Researcher: The target is a bacterial 4-carboxymuconolactone decarboxylase: MVTRKEFSPRDRSLITITALISTASFEQLQYHMSKAKENGLTKDEVVEAITQLAFYVGWPKAWSAFSAAQEVYKED

The starting nanobody, numbered sequentially, is: EVQLLESGGGLVQAGDSLRLSCAASGRISDILAMGWFRQAPGKEREFVAAIFRGVDETYYADSVKGRFTISRDNAKNTVYLQMNSLKPEDTAIYYCAAIGLLNFRDIRAESSYSYWGQGTQVTVSS

Co-folded model of the target and the binder:
Amino acid sequence: MVTRKEFSPRDRSLITITALISTASFEQLQYHMSKAKENGLTKDEVVEAITQLAFYVGWPKAWSAFSAAQEVYKED
Amino acid sequence: EVQLLESGGGLVQAGDSLRLSCAASGRISDILAMGWFRQAPGKEREFVAAIFRGVDETYYADSVKGRFTISRDNAKNTVYLQMNSLKPEDTAIYYCAAIGLLNFRDIRAESSYSYWGQGTQVTVSS
């Protein structure tokens, strides 16, 4: 029997925004990125995650995600 | 805003080594990648090397491969260009440059870079 650990709210937020970016579900992205910020993801971490994703999902999706990050983290 | 400050240029002999530094300040979170361009007298500015801030991806012009190494220290928001086996044709003004989050098209293309330093002179004598 394999012991499982639950994902933290931070980890779940990262998974959620990754899925939304990958499927181009940008209408929901700003809300869920705001939740990611509340759960402890910094702007630097989100920018690094989007950079990583760009090599797999393409740069147009990454640019849309960067736009959302600039709005969500505009006070930072 | 992002500001870039180069240092480390100078006069050296052919075969010598030199290390350039570029420190970034300001809105560091807006930087996708940093790199170096150079402009020799009478020539157009050309790509030298670049590195992404968030992933281990480096890129070099063919003329410098094997001699130059780009690296970064993210704790200091600084990128380095180690230049070994320098030749007189490496003489140029070296510019640090950075790509913003929304500008990336081609890491080797000058037009992708939104932020520029003032340049530092490297002179390699015979």

Modeller: All structures and outcomes here are computed predictions, with no experimental check.

Researcher: In the nanobody, Asp30 of CDR1 forms a salt bridge with target Lys43, and Leu101 of CDR3 rests against target Val47, Phe66 and Gln70. Does D30Y/L101N outperform the starting design at binding?

Modeller: No, it is predicted to underperform badly, so we keep the start. The mutant has no reliable docking position. Losing a charge pair and putting a polar amide against a greasy patch could each be responsible.

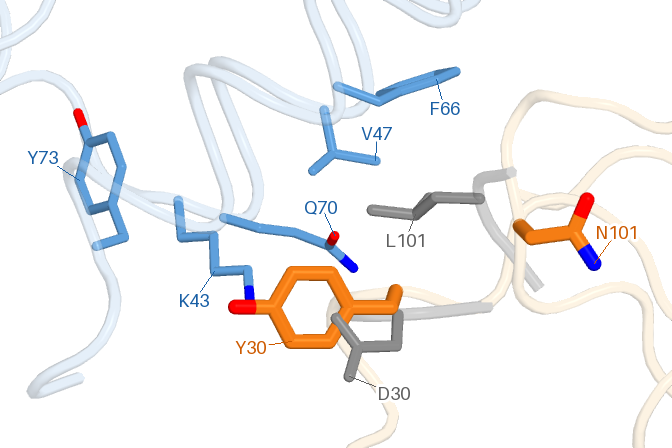
D30Y/L101N laid onto the starting pose near target Lys43, Val47 and Phe66, with old side chains gray, new ones orange and target residues blue. Here and below, any dashes link polar atoms that lie close in one sampled model; a bond that most other predictions lack is treated as absent in the text.

Researcher: Leu101 has those same partners, while Asp106 in CDR3 has no lasting target contact. How does L101I/D106N look for binding?

Modeller: Unremarkable, with predicted binding about unchanged, so neither mutation is kept. Ile101 holds target Val47 and Phe66 but loses Gln70, and Asn106 stays off the interface. Preserving the hydrophobic contacts seems enough here.

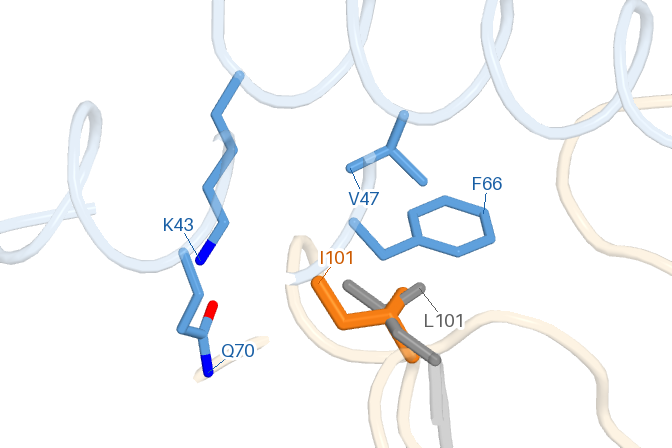
L101I beside target Val47, Phe66 and Gln70.

Researcher: Gly54 in CDR2 only grazes target Glu48. Is G54I/L101I, which also replaces that leucine, deleterious to binding?

Modeller: Yes, it is predicted to be deleterious, and its placement is uncertain. Since Ile101 is tolerated alongside D106N, suspicion falls on G54I. The loop may need glycine's flexibility or small size.

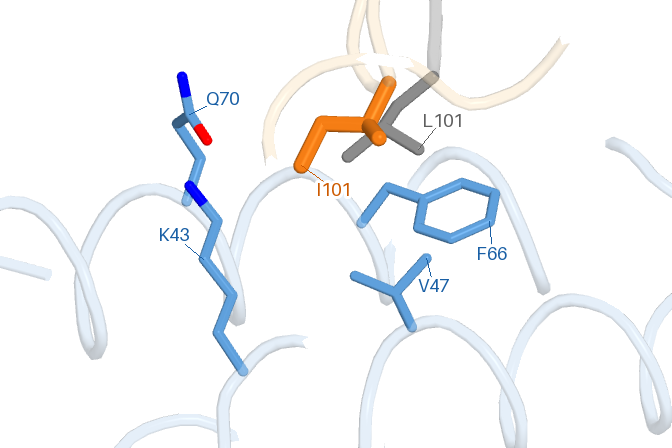
L101I with target Lys43, Val47, Phe66 and Gln70.

Researcher: Leu32 in CDR1 touches target Thr51, Trp59 and Phe66, and Asp106 has no steady partner. Does L32V/D106N make a better or a worse binder?

Modeller: A better binder in the prediction, and it becomes the working design. Val32 keeps only Phe66, Asn106 remains free, and the nanobody's Arg27 gains a hydrogen bond to the backbone of target Lys74. A smaller side chain may let the loops settle differently, though neither mutation appears alone.

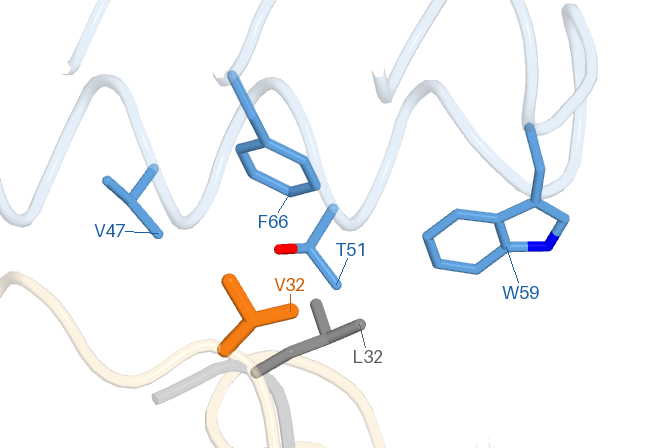
L32V near target Thr51, Trp59 and Phe66.

Researcher: Ser29 in CDR1 now touches target Lys43 and hydrogen-bonds to Asp44. In CDR3, Leu101 keeps its patch and Phe104 lies against target Trp59 and Trp63. Is S29H/L101M/F104Y an upgrade over the working design?

Modeller: No, it's a predicted downgrade. All those contacts survive, His29 adds packing with target Asp44, and the Tyr104 backbone hydrogen-bonds to target Trp63. The contacts don't explain the loss.

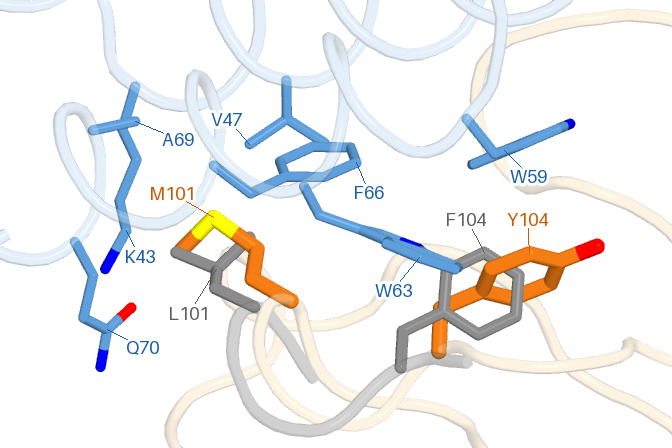
L101M and F104Y among target Val47, Trp59, Trp63, Phe66 and Gln70.

Researcher: In CDR3, Leu102 leans on target Ser67 and Gln70, while Asn103 has no stable contact. Is L102G/N103F a gain or a loss for binding?

Modeller: A loss, by the prediction. Gly102 merely brushes target Trp63 and Gln70, and Phe103 finds no partner, although the nanobody's Val32 and Ile99 now reach Trp63. In this pose, the new ring apparently fails to replace the leucine's packing.

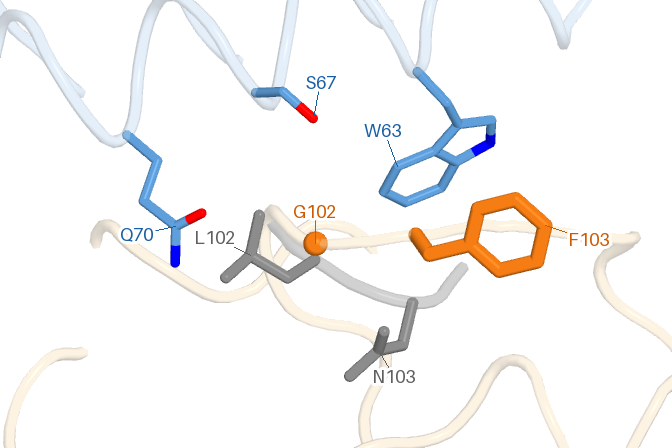
L102G/N103F near target Trp63, Ser67 and Gln70.

Researcher: Val55 in CDR2 sits against target Thr51 and Phe55, and Asn103 is still unengaged. Does V55L/N103F outperform the working design?

Modeller: No, it is expected to underperform. Leu55 adds target Gln52, and Phe103 meets target Trp63, but the nanobody's Arg105 loses that tryptophan. One contact may simply displace another, and neither mutation can be singled out.

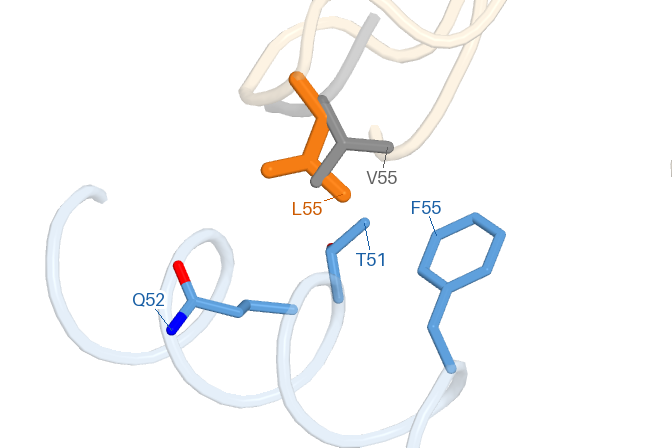
V55L beside target Thr51, Gln52 and Phe55.

Researcher: Leu102 still touches target Ser67 and Gln70, while Asn103 and Ser114, also in CDR3, lack steady partners. How does L102G/N103F/S114A look?

Modeller: Promising: predicted binding improves, and this becomes the working design. Target Trp63 now hydrogen-bonds with the Gly102 backbone and packs against Phe103, while Val32 regains target Trp59. The hydrogen bonds from Arg27 and Ser29 disappear, as does Val55's contact with target Thr51.

S114A is the only difference from the unsuccessful pair, yet Ala114 makes no steady contact. It may act indirectly, helping CDR3 present its backbone and ring to the tryptophan.

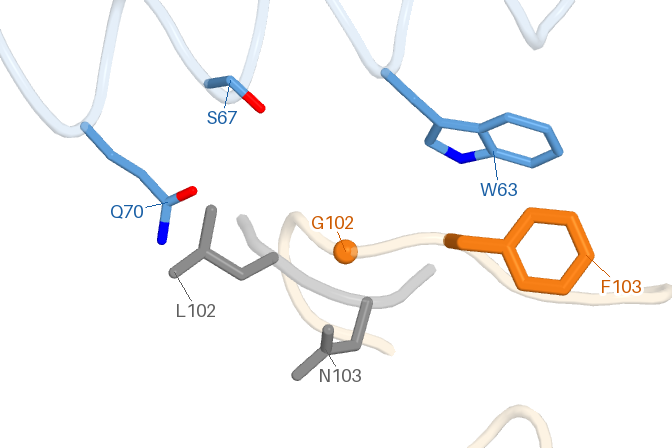
L102G and N103F with target Trp63, Ser67 and Gln70.

Researcher: In CDR2, Gly54 skims target Glu48 and Tyr59 skims target Phe55. Is G54N/Y59F deleterious to binding?

Modeller: Yes, severely so in the prediction. Asn54 presses against Glu48 and Phe59 loses contact. Elsewhere, Phe103 leaves target Trp63 to Val32 and Ile99, Val32 loses target Trp59, and Val55 trades target Gln52 for Thr51. A side chain at 54 may shift the whole fit, consistent with the G54I mutant, though Y59F could contribute.

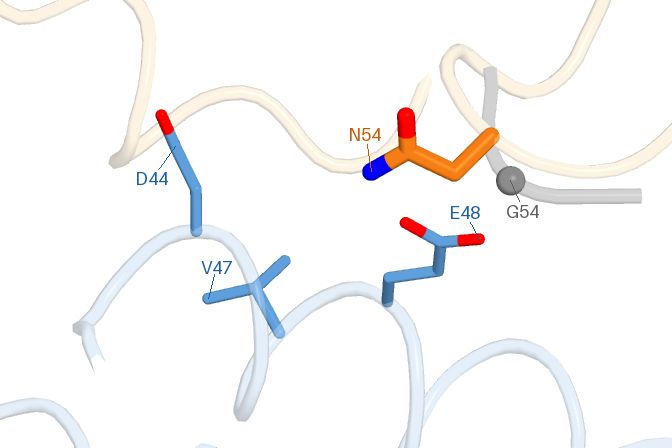
G54N near target Asp44, Val47 and Glu48.

Researcher: Neither Ile28 in CDR1 nor Ile107 in CDR3 touches the target consistently. Does I28T/I107V make a better or a worse binder?

Modeller: A better one, as modelled, and both mutations join the working design. Neither new residue engages the target, but the nanobody's Arg53 gains packing against target Glu48. Any benefit is probably indirect, through loop shape.

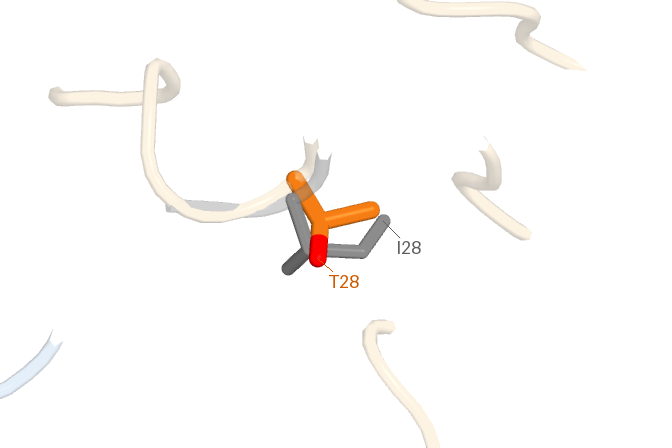
I28T, with no target residue close enough to be drawn.

Researcher: Asp30 pairs with target Lys43, Val32 touches target Trp59 and Phe66, and Glu57 in CDR2 lies against target Phe55. Is D30L/V32M/E57Y an upgrade?

Modeller: No, it's a steep predicted downgrade, with no dependable pose. Leucine cannot form the salt bridge, which echoes the D30Y mutant, but extra bulk at 32 or 57 could also interfere.

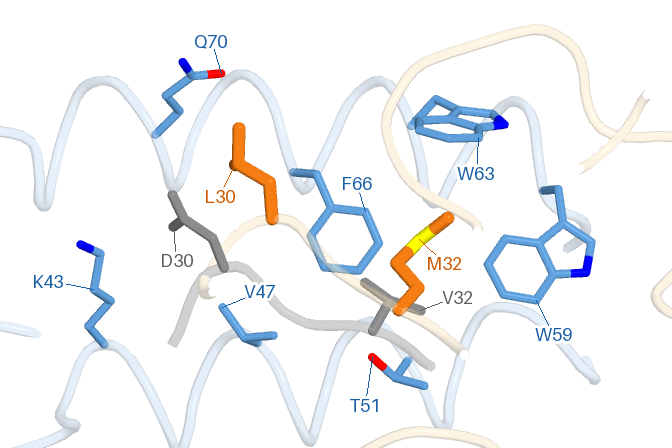
D30L and V32M near target Lys43, Trp59 and Phe66.

Researcher: Arg53 in CDR2 forms salt bridges with target Asp44 and Glu48, hydrogen-bonds to Asp44's backbone, and packs against Val47 and Glu48. Val32 touches target Trp59 and Phe66, and Phe103 touches target Trp63. Is V32H/R53I/F103R a gain or a loss?

Modeller: A heavy predicted loss, without a trustworthy complex. Isoleucine cannot complement the two acids, and the other mutations put polar groups against aromatic rings. Any of the three could matter.

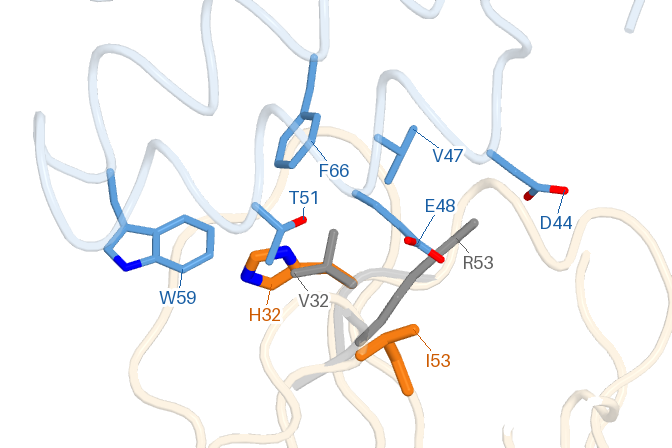
V32H and R53I laid onto the working design's pose near target Asp44, Glu48, Trp59 and Phe66.

Researcher: Val55 contacts target Gln52 and Phe55, Leu101 covers target Val47, Phe66 and Gln70, and Phe103 meets target Trp63. Does V55I/L101W/F103D outperform the working design?

Modeller: No, it is predicted to fall far short, and no convincing pose emerges. Tryptophan may overfill the leucine's site, and aspartate is a poor substitute for a ring against Trp63. V55I can't be judged separately.

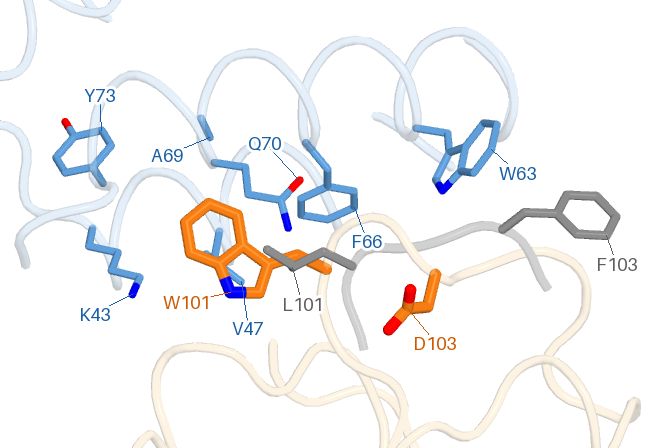
L101W and F103D near target Val47, Trp63, Phe66 and Gln70.

Researcher: Val55 still touches target Gln52 and Phe55, and Ala109 in CDR3 has no regular partner. How does V55L/A109D look?

Modeller: Promising: computed binding improves, making this the working design. Leu55 keeps Gln52 and exchanges Phe55 for target Tyr56, while Asp109 stays off the interface. Leucine's longer reach may help, but V55L also appears in an earlier losing mutant, so context or A109D may be decisive.

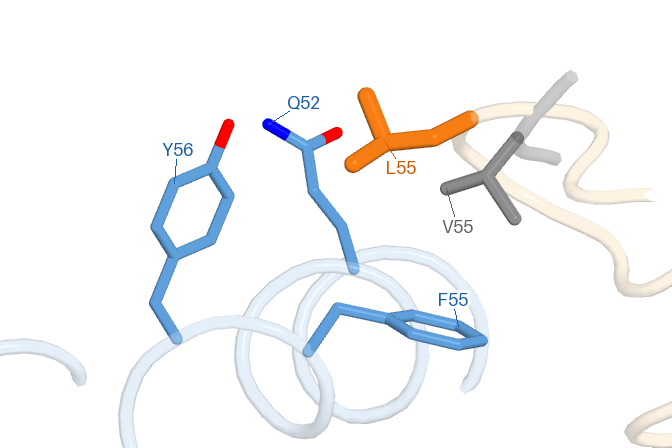
V55L beside target Gln52, Phe55 and Tyr56.

Researcher: Ser29 touches target Lys43 and Asp44, Leu55 touches target Gln52 and Tyr56, and Glu57 rests on target Phe55. Is S29N/L55T/E57M deleterious?

Modeller: Yes, strongly deleterious in the prediction, and the docking is unresolved. Shorter, more polar threonine may give up the packing against Tyr56, but three contact positions change together, so the cause is uncertain.

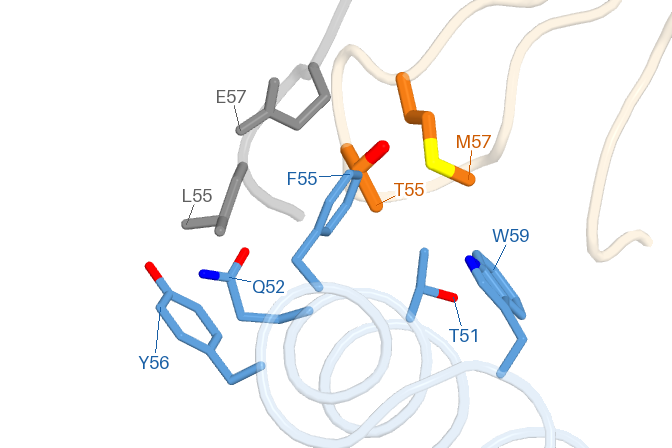
L55T and E57M near target Gln52, Phe55 and Tyr56.

Researcher: Arg53 retains its network with target Asp44, Val47 and Glu48, and also touches Thr51. The Gly102 backbone hydrogen-bonds to target Trp63. Does R53N/G102W make a better or a worse binder?

Modeller: A far worse binder, as predicted, with no credible placement. Asparagine lacks arginine's charge and reach, and a bulky tryptophan could disturb the loop's close approach to Trp63. Either might suffice.

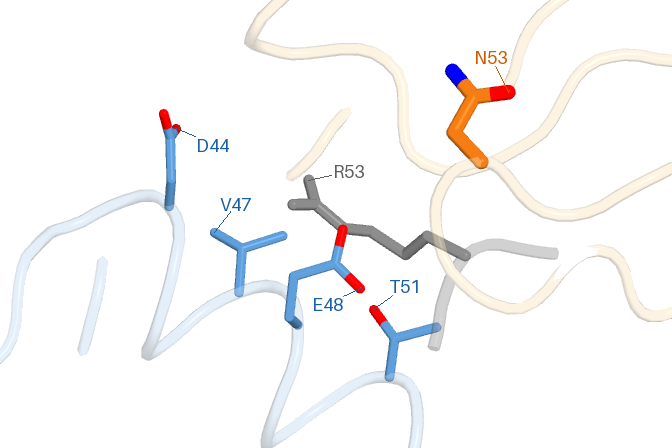
R53N near target Asp44, Val47, Glu48 and Thr51.

Researcher: Which design is best overall?

Modeller: The one carrying I28T/L32V/V55L/L102G/N103F/D106N/I107V/A109D/S114A. It is predicted to bind far better than the start, with a confidently modelled interface.

Its sequence is: EVQLLESGGGLVQAGDSLRLSCAASGRTSDIVAMGWFRQAPGKEREFVAAIFRGLDETYYADSVKGRFTISRDNAKNTVYLQMNSLKPEDTAIYYCAAIGLGFFRNVRDESSYAYWGQGTQVTVSS

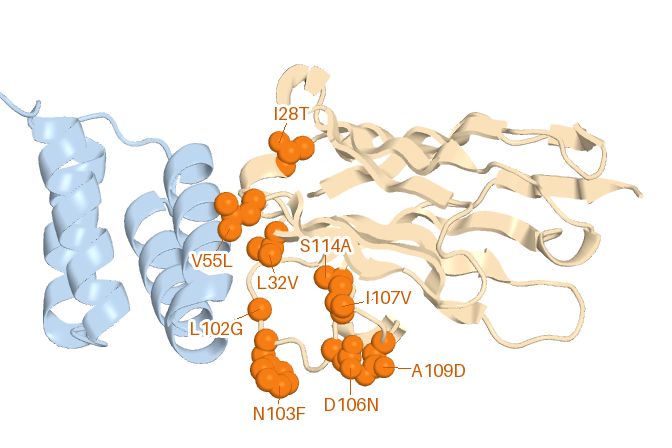
The whole final complex, with the target pale blue, the nanobody pale orange and side chains that differ from the start as orange spheres.

Researcher: What does this target want from a binder?

Modeller: The predictions favor matched charges beside hydrophobic packing on its helices. The nanobody's Asp30 pairs with target Lys43, with Ser29 alongside, and Arg53 spans target Asp44 and Glu48.

For packing, they favor modest aliphatic side chains: Val32 against target Phe66, leucine or perhaps isoleucine at 101 against target Val47 and Phe66, and Leu55 by target Gln52 and Tyr56. The nanobody's Phe52, Phe103 and Phe104 supply rings for target Phe55, Trp59 and Trp63, while Glu57 also rests on Phe55. Gly102 offers its backbone to Trp63, an arrangement favored together with Ala114.

They disfavor removing the charges at 30 or 53, adding a side chain at 54, and putting polar or much larger groups at 32 and 101 or a charge at 103. These warnings all come from combined mutations, so individual blame is tentative. Every predicted improvement also includes a mutation away from the contacts, suggesting that loop shape matters along with the residues that touch the target.